The surface we are looking at belongs to LptC, a periplasmic protein of the bacterial lipopolysaccharide export system. It is a stretch of β-strands rich in aromatic side chains, bordered by charged and polar loops, and a nanobody was designed to cover it. Nothing here was measured; structures and outcomes alike were computational predictions.

Here is the target: MIYDRKKPPYWAFEKGIYLEKFDSLFHTEASIKADTAYYYNKKELWKLIGNVHIQNLKGEKFDTELLYWDQNKKRVYSDQRVRIEQPDQIIYAIGFESNEQLTKYRFFKTEGIFYVDEDSVTPSDTLKTDSIK

And here is the starting nanobody: QVQLVEYGGGSVQAGGYLRLSCVASGSGPIILAMGWYRQAPGKERELVASIDIFGNTDYADSVKGRFTISRDNAKNTVYLQMNSLKPEDTAVYYCAALVARYRVRDYWGQGTQVTVSS

Predicted complex (target, then binder):
């Protein structure tokens, strides 16, 4: 963390950030991880950089290389490639925006959807490039 | 609302020591990082030391080896042990914290005076 000579324009987590929330049985409910994070206090804006992994309270997992969280607009967004893992599918897209809870989100350009079956008995293809649900 | 209260300032002879503490009050805050800044008359405020929620520390070059920052997570308290004090350390020392509660915000204490006489 770096803090300059005046009230800083930002707080830095140059060795990364990892935060978890547990349920009443001490299972992880939500988490956030990144290689580097900056908080710009005047803008009230987070910037997460590198191996960004987020699990929302619904258990959905978001992976990207760059993520912004704008507290004033109450939005989370990226213009980079994102992988989203849901219980029955994995979505690859370029860009997304979301509410702060990552429970209502839209993609700018969907690249593919991979369907995951609970009783998969055969190795499946890793990615489908068509099929928008 | 989170409030930061500094304790432990005062006057000391050169070569002496002081221990500052800063208590973060308020219901249910998560403190992502805390630190100490100082401002001498006619100078800009500068970082002295910081510690984050993971225990990573950073120090100004002018205080390395003399000052130690530590944190008691259970009490939401940060400490600054200041050894081998010099007249150049004379300043108002401010506690700062980055807090996650309903949203992420930084907070600042009112400051505590440290005076080191020759």

Numbering is sequential along each chain, with no antibody scheme. In each round, a script made substitutions in the best binder so far, which I will call the parent sequence.

Let us begin with Asn56→Glu and Ala97→Ile. Asn56, in CDR2, rested against target Lys15, while Ala97, in CDR3, only grazed target Trp11. Relative to the parent sequence, predicted affinity was sharply lowered. The variant could not be placed reliably on the target, so there were no new contacts to explain the loss, and both substitutions were dropped.

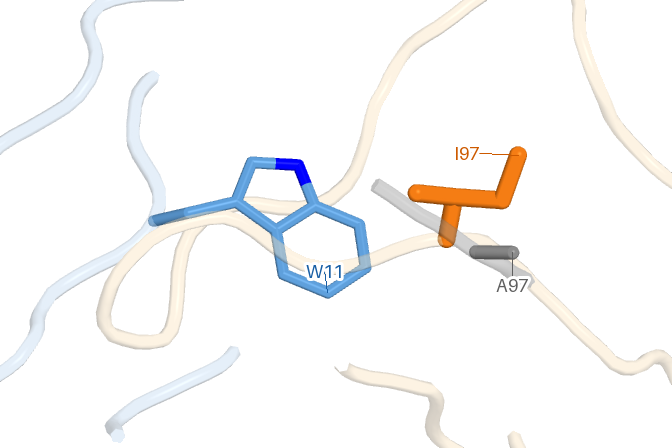
Ala97→Ile near target Trp11, laid onto the parent's pose, with the old side chain gray, the new one orange and the target blue. Dashes in these pictures mark polar contacts in a single prediction; a bond that most other predictions lack is treated as absent in the text.

Round two tried Arg105→Tyr and Asp106→Tyr in CDR3. Arg105 brushed target Tyr39; Asp106 formed a salt bridge with target Lys7, lay against Trp11 and hydrogen-bonded to Asn41. Introducing the tyrosines greatly lowered the computed affinity. No dependable pose emerged. Losing the negative charge beside a lysine may have mattered, although the substitutions were not separated.

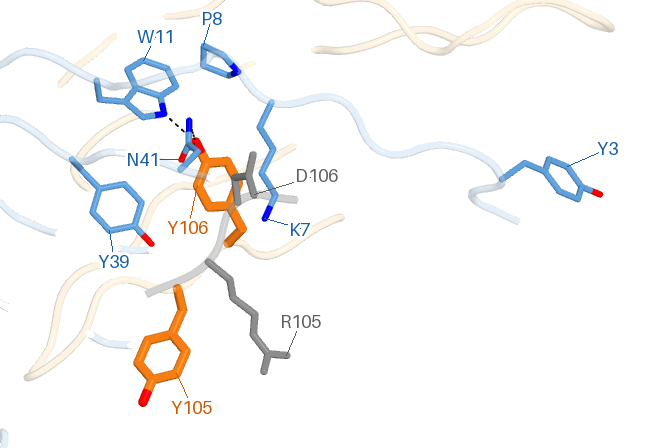
Arg105→Tyr and Asp106→Tyr with target Lys7, Trp11, Tyr39 and Asn41.

Next came Phe54→Asn, Asn56→Asp, Val104→Ile and Asp106→Met. Phe54, in CDR2, lay against target Ile17 and Tyr18. Val104, in CDR3, touched target Tyr39 and Trp46, with backbone hydrogen bonds to Tyr39 and Gln71. Asn56 and Asp106 met the lysines we have seen. Under this variant, the modelled interaction was strongly disfavoured. Its placement was uncertain, and no single substitution could be blamed.

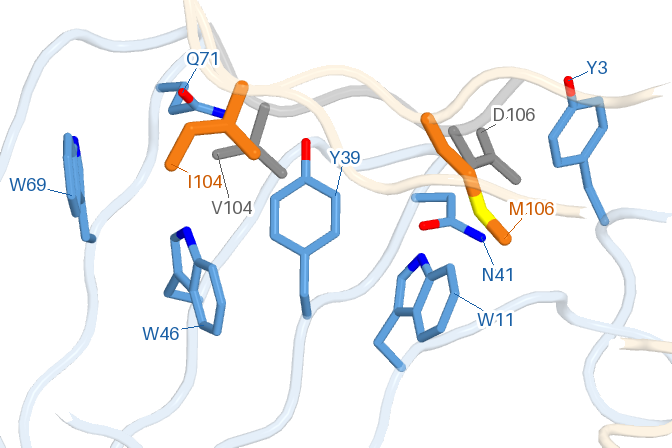
Val104→Ile and Asp106→Met with target Trp11, Tyr39, Asn41 and Trp46.

Round four made just Arg103→Gln. This CDR3 arginine formed a salt bridge with target Glu44, leaned on Gln71 and hydrogen-bonded to Asn72. The predicted effect on target engagement was a large reduction, with no convincing pose. Glutamine can still hydrogen-bond, but it is shorter and neutral, so the charge or reach of arginine was probably needed.

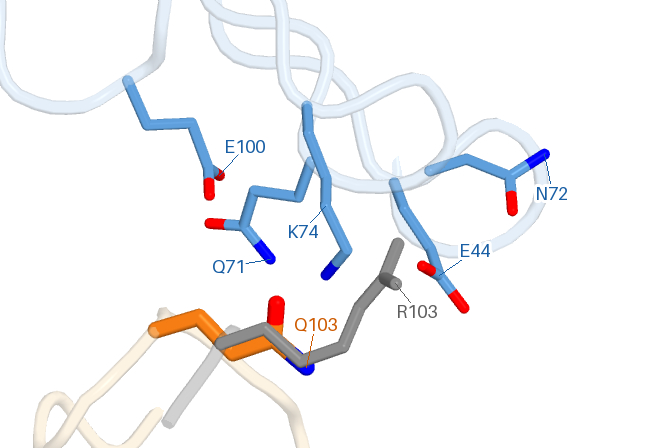
Arg103→Gln with target Glu44, Gln71 and Asn72.

Round five combined Asn56→Glu, Ala97→Phe, Leu98→Ile and Asp106→Tyr. Leu98, in CDR3, sat among target Trp11, Phe13 and Tyr39, while the other three between them touched target Lys15, Trp11, Lys7 and Asn41. This variant was expected to bind far more weakly than the parent sequence. Without a trustworthy pose, the cause stayed unresolved.

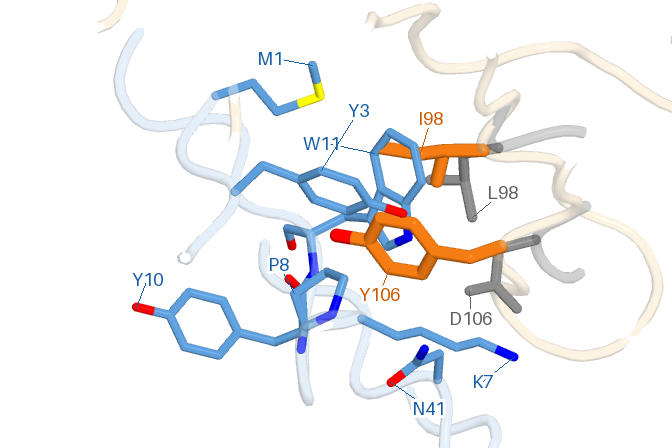
Asp106→Tyr and Leu98→Ile, laid onto the parent's pose, near target Lys7, Trp11 and Asn41.

Now consider Asp52→Gln, Phe54→Trp, Leu98→Lys and Arg103→Lys. In CDR2, Asp52 touched target Phe13, and Phe54 touched Ile17 and Tyr18; Leu98 met the aromatic cluster, and Arg103 paired with target Glu44. Predicted affinity fell steeply, and the binding geometry became uncertain. Burying a lysine among aromatic rings was one plausible cost.

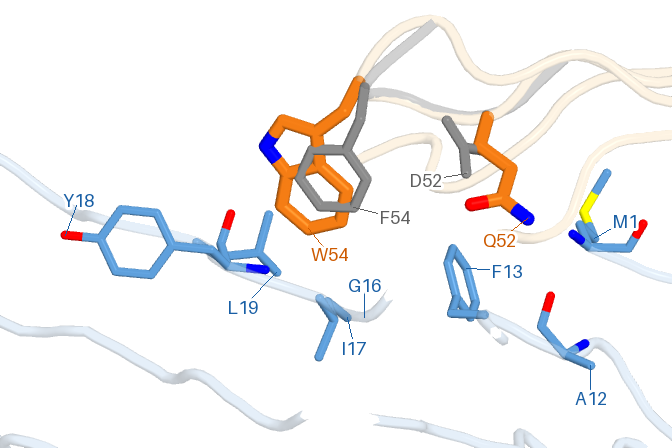
Phe54→Trp and Asp52→Gln, laid onto the parent's pose, near target Phe13, Ile17 and Tyr18.

Round seven brought Ala33→Phe in CDR1, with Ala97→Tyr, Leu98→Phe and Val104→Ile. The first three positions all bordered target Trp11, and Val104 lay against target Tyr39 and Trp46. Introducing these substitutions lowered the modelled affinity by a wide margin. No reliable complex was found. Every replacement was larger, so crowding was a reasonable guess.

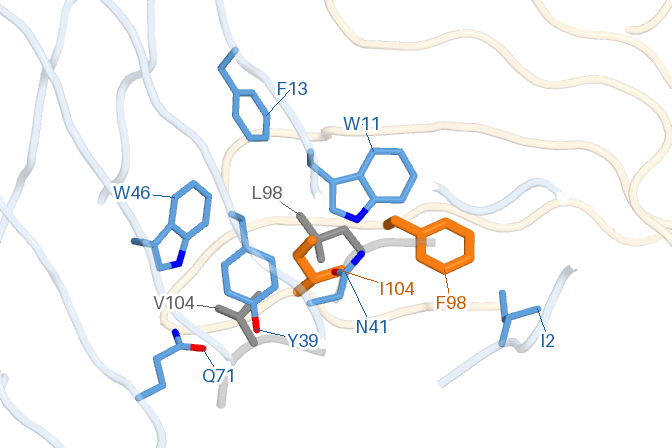
Val104→Ile and Leu98→Phe with target Trp11, Phe13, Tyr39 and Trp46.

Then came Leu32→Thr, Asn56→Tyr, Leu98→Asp and Asp106→Tyr. Leu32, in CDR1, nestled against target Phe13, Leu19 and Trp46, sharing the aromatic patch with Leu98; Asn56 and Asp106 reached target Lys15 and Lys7. Under this variant, interaction was predicted to be heavily disfavoured, and no clear pose remained. Making both leucines polar may have removed hydrophobic packing.

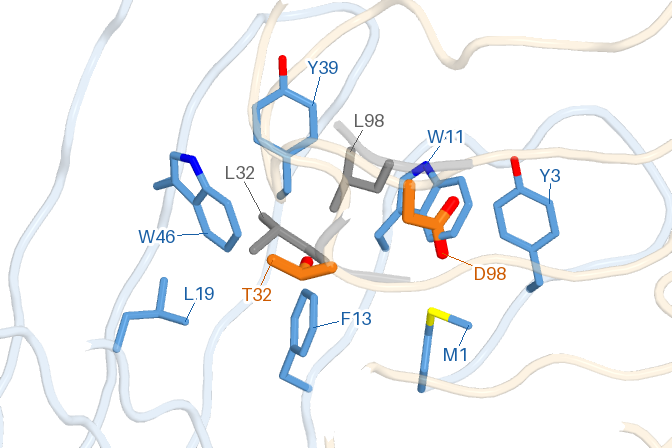
Leu32→Thr and Leu98→Asp, laid onto the parent's pose, near target Trp11, Phe13, Leu19 and Trp46.

Round nine tried Ala33→Leu, Ala96→Arg, Arg103→Lys and Asp106→Gln. Both alanines sat against target Trp11, while Arg103 and Asp106 formed salt bridges with target Glu44 and Lys7. Computed engagement was much reduced. The variant had no secure placement, and either bulk near the tryptophan or altered charge pairing could have contributed.

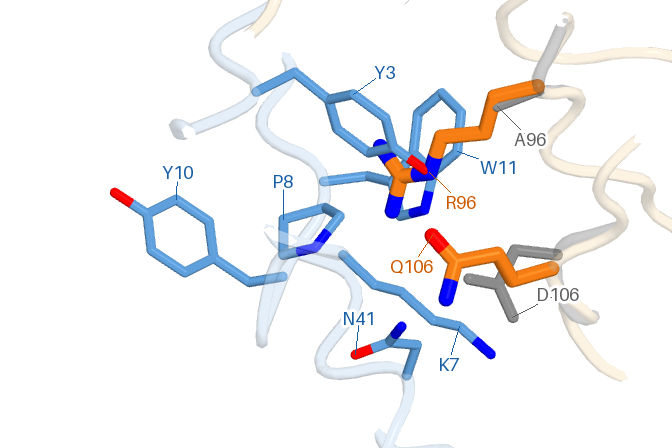
Asp106→Gln and Ala96→Arg, laid onto the parent's pose, near target Lys7, Trp11 and Asn41.

Round ten made Ala96→Val alone, at a CDR3 position touching target Trp11. This variant was expected to bind about as tightly as the parent sequence, which was retained. Valine still rested on Trp11, suggesting that there was room for a little more side chain but no reward for it.

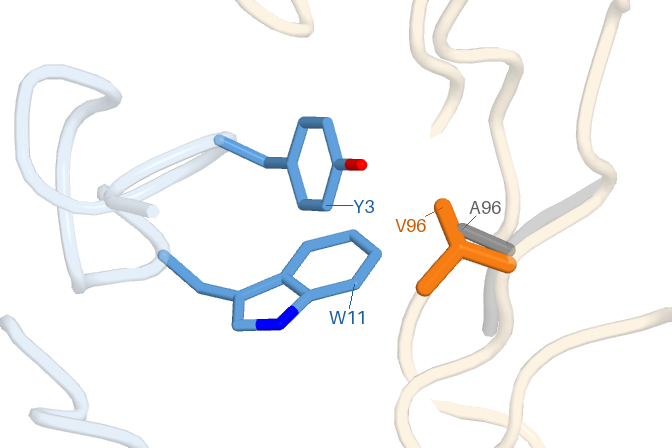
Ala96→Val with target Tyr3 and Trp11.

Consider next Ser50→Asn with Ala96→Gly. Ser50, in CDR2, had no persistent contact with the target, and Ala96 touched Trp11. Predicted affinity dropped markedly, leaving no credible pose. Glycine may have removed packing or loosened the backbone, though the asparagine could equally have been responsible.

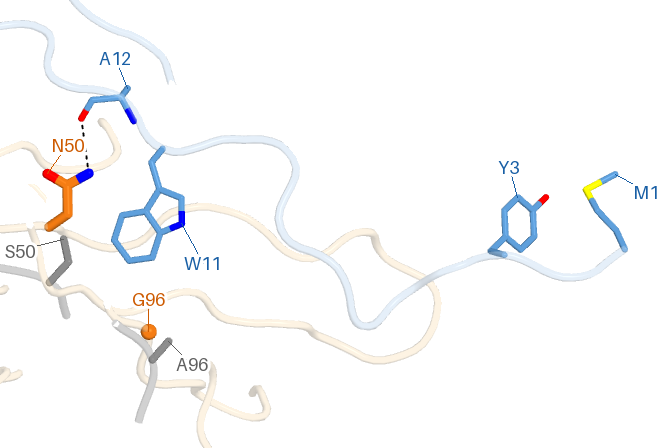
Ser50→Asn and Ala96→Gly with target Tyr3, Trp11 and Ala12.

Round twelve isolated Leu98→Gln, where the leucine lay among target Trp11, Phe13 and Tyr39. Introducing glutamine greatly lowered the predicted affinity, and the binder could no longer be positioned with confidence. The two side chains are similar in size, so the likely problem was a polar amide in a hydrophobic setting. The parent sequence was still the starting nanobody.

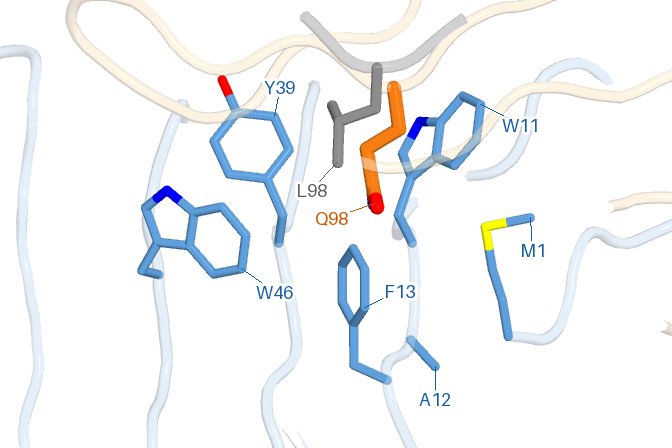
Leu98→Gln, laid onto the parent's pose, near target Trp11, Phe13, Tyr39 and Trp46.

Round thirteen made Pro29→Ile in CDR1, where the proline had no lasting contact with the target. Under this variant, the modelled interaction was favoured, and it became the parent sequence. Isoleucine made no steady contact either, so the contacts did not explain the gain. Replacing proline may have let the loop settle differently.

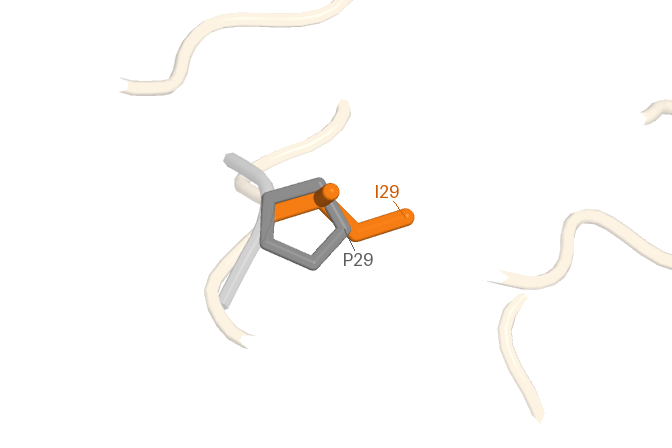
Pro29→Ile, with no target residue close enough to be drawn.

On that background came Phe54→Asn, Ala100→Leu, Arg101→Ser and Asp106→Glu. Phe54 lay against target Ile17 and Tyr18, while Ala100 and Arg101, in CDR3, had no regular partners. In this parent, Asp106 touched target Trp11 and hydrogen-bonded to Asn41, without the Lys7 salt bridge. Predicted engagement improved, and all four substitutions were carried forward.

Glu106 formed a salt bridge with target Lys7 and hydrogen-bonded to Trp11 and Asn41. Asn54 hydrogen-bonded to the backbone of target Tyr18, Leu100 grazed target Leu19, and Ser101 remained unengaged. Elsewhere, binder Ile53 and Val104 gained packing against target Leu19 and Trp69 respectively, while binder Trp108 left target Pro8. Glutamate's longer reach may have helped, but the gain belonged to the group. Notice that Phe54→Asn had also been part of the rejected set in round three.

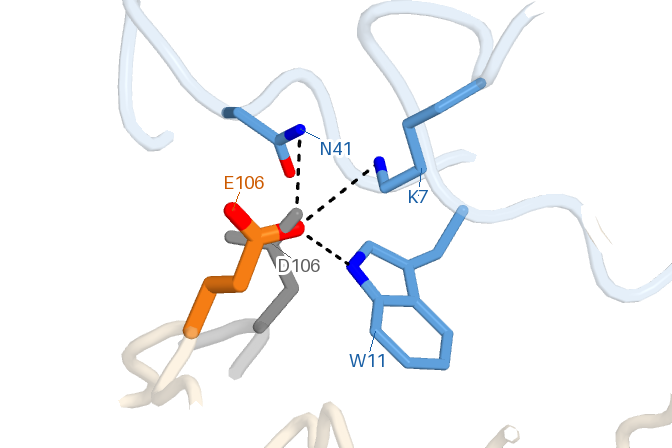
Asp106→Glu with target Lys7, Trp11 and Asn41.

Round fifteen paired Leu32→Ile with Asn54→Gly. Leu32 by then touched target Leu19 and Trp46, and Asn54 had its hydrogen bond to the target's Tyr18 backbone. The variant was expected to bind more tightly, and it became the parent sequence. Ile32 reached target Phe13 as well as Leu19 and Trp46, Gly54 made no stable contact, and binder Arg105 gained a salt bridge with target Glu44. Isoleucine's branching or glycine's flexibility may have seated the loops better.

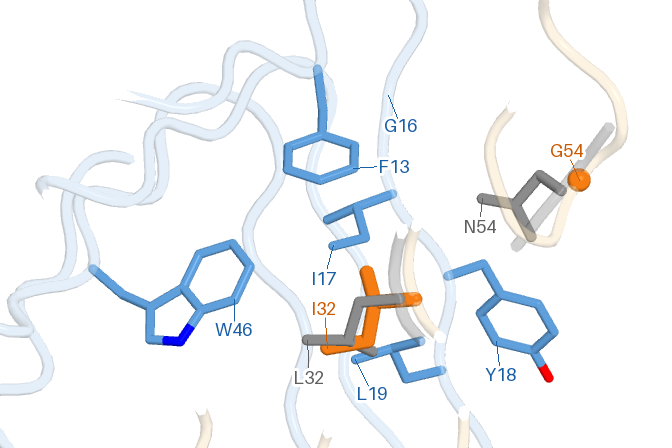
Leu32→Ile and Asn54→Gly with target Phe13, Tyr18, Leu19 and Trp46.

Now consider Ile32→Leu on its own, where the isoleucine lay against target Phe13, Leu19 and Trp46. Predicted affinity was lowered, so isoleucine stayed. Leucine touched the same residues, but the pose shifted: binder Arg105 lost its salt bridge with target Glu44, and the binder's own framework Glu44 lost contact with target Lys6. Side-chain shape at position 32 apparently influenced how the whole binder sat.

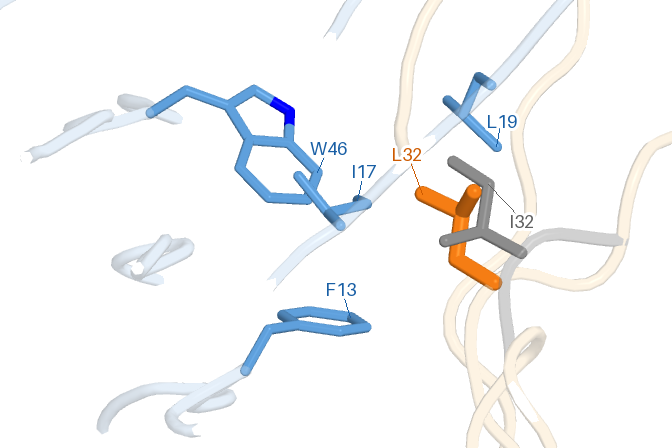
Ile32→Leu with target Phe13, Ile17, Leu19 and Trp46.

Round seventeen tried Arg105→Tyr and Glu106→Arg. Arg105 paired with target Glu44, while Glu106 paired with target Lys7 and hydrogen-bonded to Trp11 and Asn41. Introducing the two lowered the computed affinity, and neither was kept. Tyr105 found no steady partner, and Arg106 merely rested on target Asn41. The pose moved, costing binder Tyr37 and Glu44 their packing against target Lys7 and Lys6, and Arg103 its hydrogen bond to target Asn72. Lost charge complementarity was the likely reason, though the blame could not be divided.

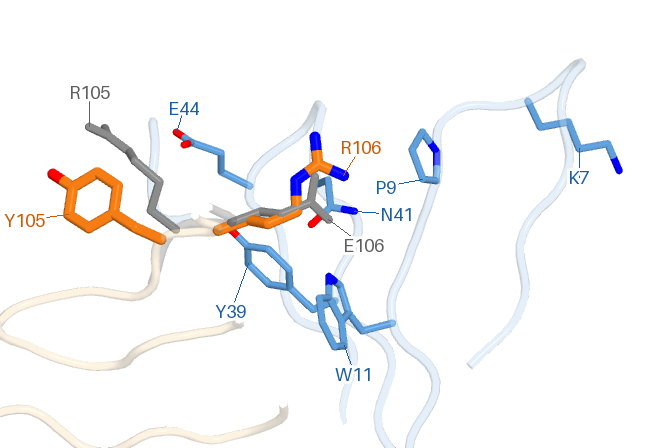
Glu106→Arg and Arg105→Tyr with target Lys7, Trp11, Asn41 and Glu44.

The best design overall was therefore the one from round fifteen: QVQLVEYGGGSVQAGGYLRLSCVASGSGIIIIAMGWYRQAPGKERELVASIDIGGNTDYADSVKGRFTISRDNAKNTVYLQMNSLKPEDTAVYYCAALVLSYRVREYWGQGTQVTVSS

It differed from the start by Pro29→Ile, Leu32→Ile, Phe54→Gly, Ala100→Leu, Arg101→Ser and Asp106→Glu. It was predicted to bind far better than the starting nanobody, although confidence in its modelled interface was only moderate.

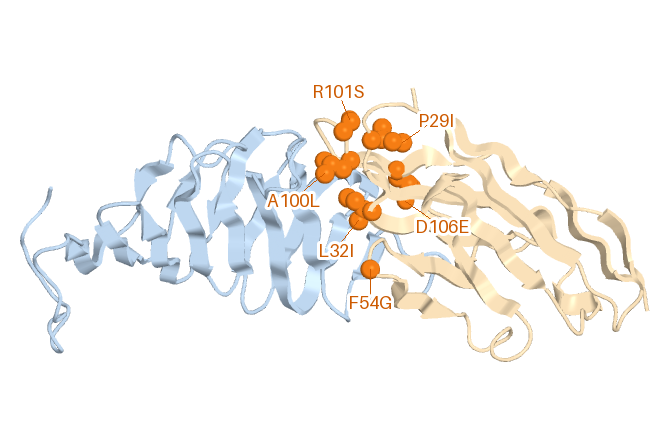
The whole final complex, with the target pale blue, the binder pale orange and the side chains that differ from the start as orange spheres.

So what did this target want from a binder? At the centre, the predictions favoured aliphatic side chains fitted to its aromatic strands: Ile32 against target Phe13, Leu19 and Trp46; Leu98 against target Trp11, Phe13, Tyr39 and Trp46; and Val104 against target Tyr39, Trp46 and Trp69. Beside target Trp11, they favoured small residues, with alanine retained at binder position 33 and either alanine or valine at 96.

Around that centre, they favoured complementary charges: Arg103 and Arg105 facing target Glu44, and an acid at binder position 106 facing target Lys7 and Asn41. Away from direct contact, isoleucine did better than proline at binder position 29, and the best design needed no side chain at 54.

The predictions argued against a polar residue at binder position 98 and against giving up the arginine at 103, each tested alone. Less directly, since these came only in combinations, they argued against bulky side chains around target Trp11 and against losing the binder's negative charge at 106.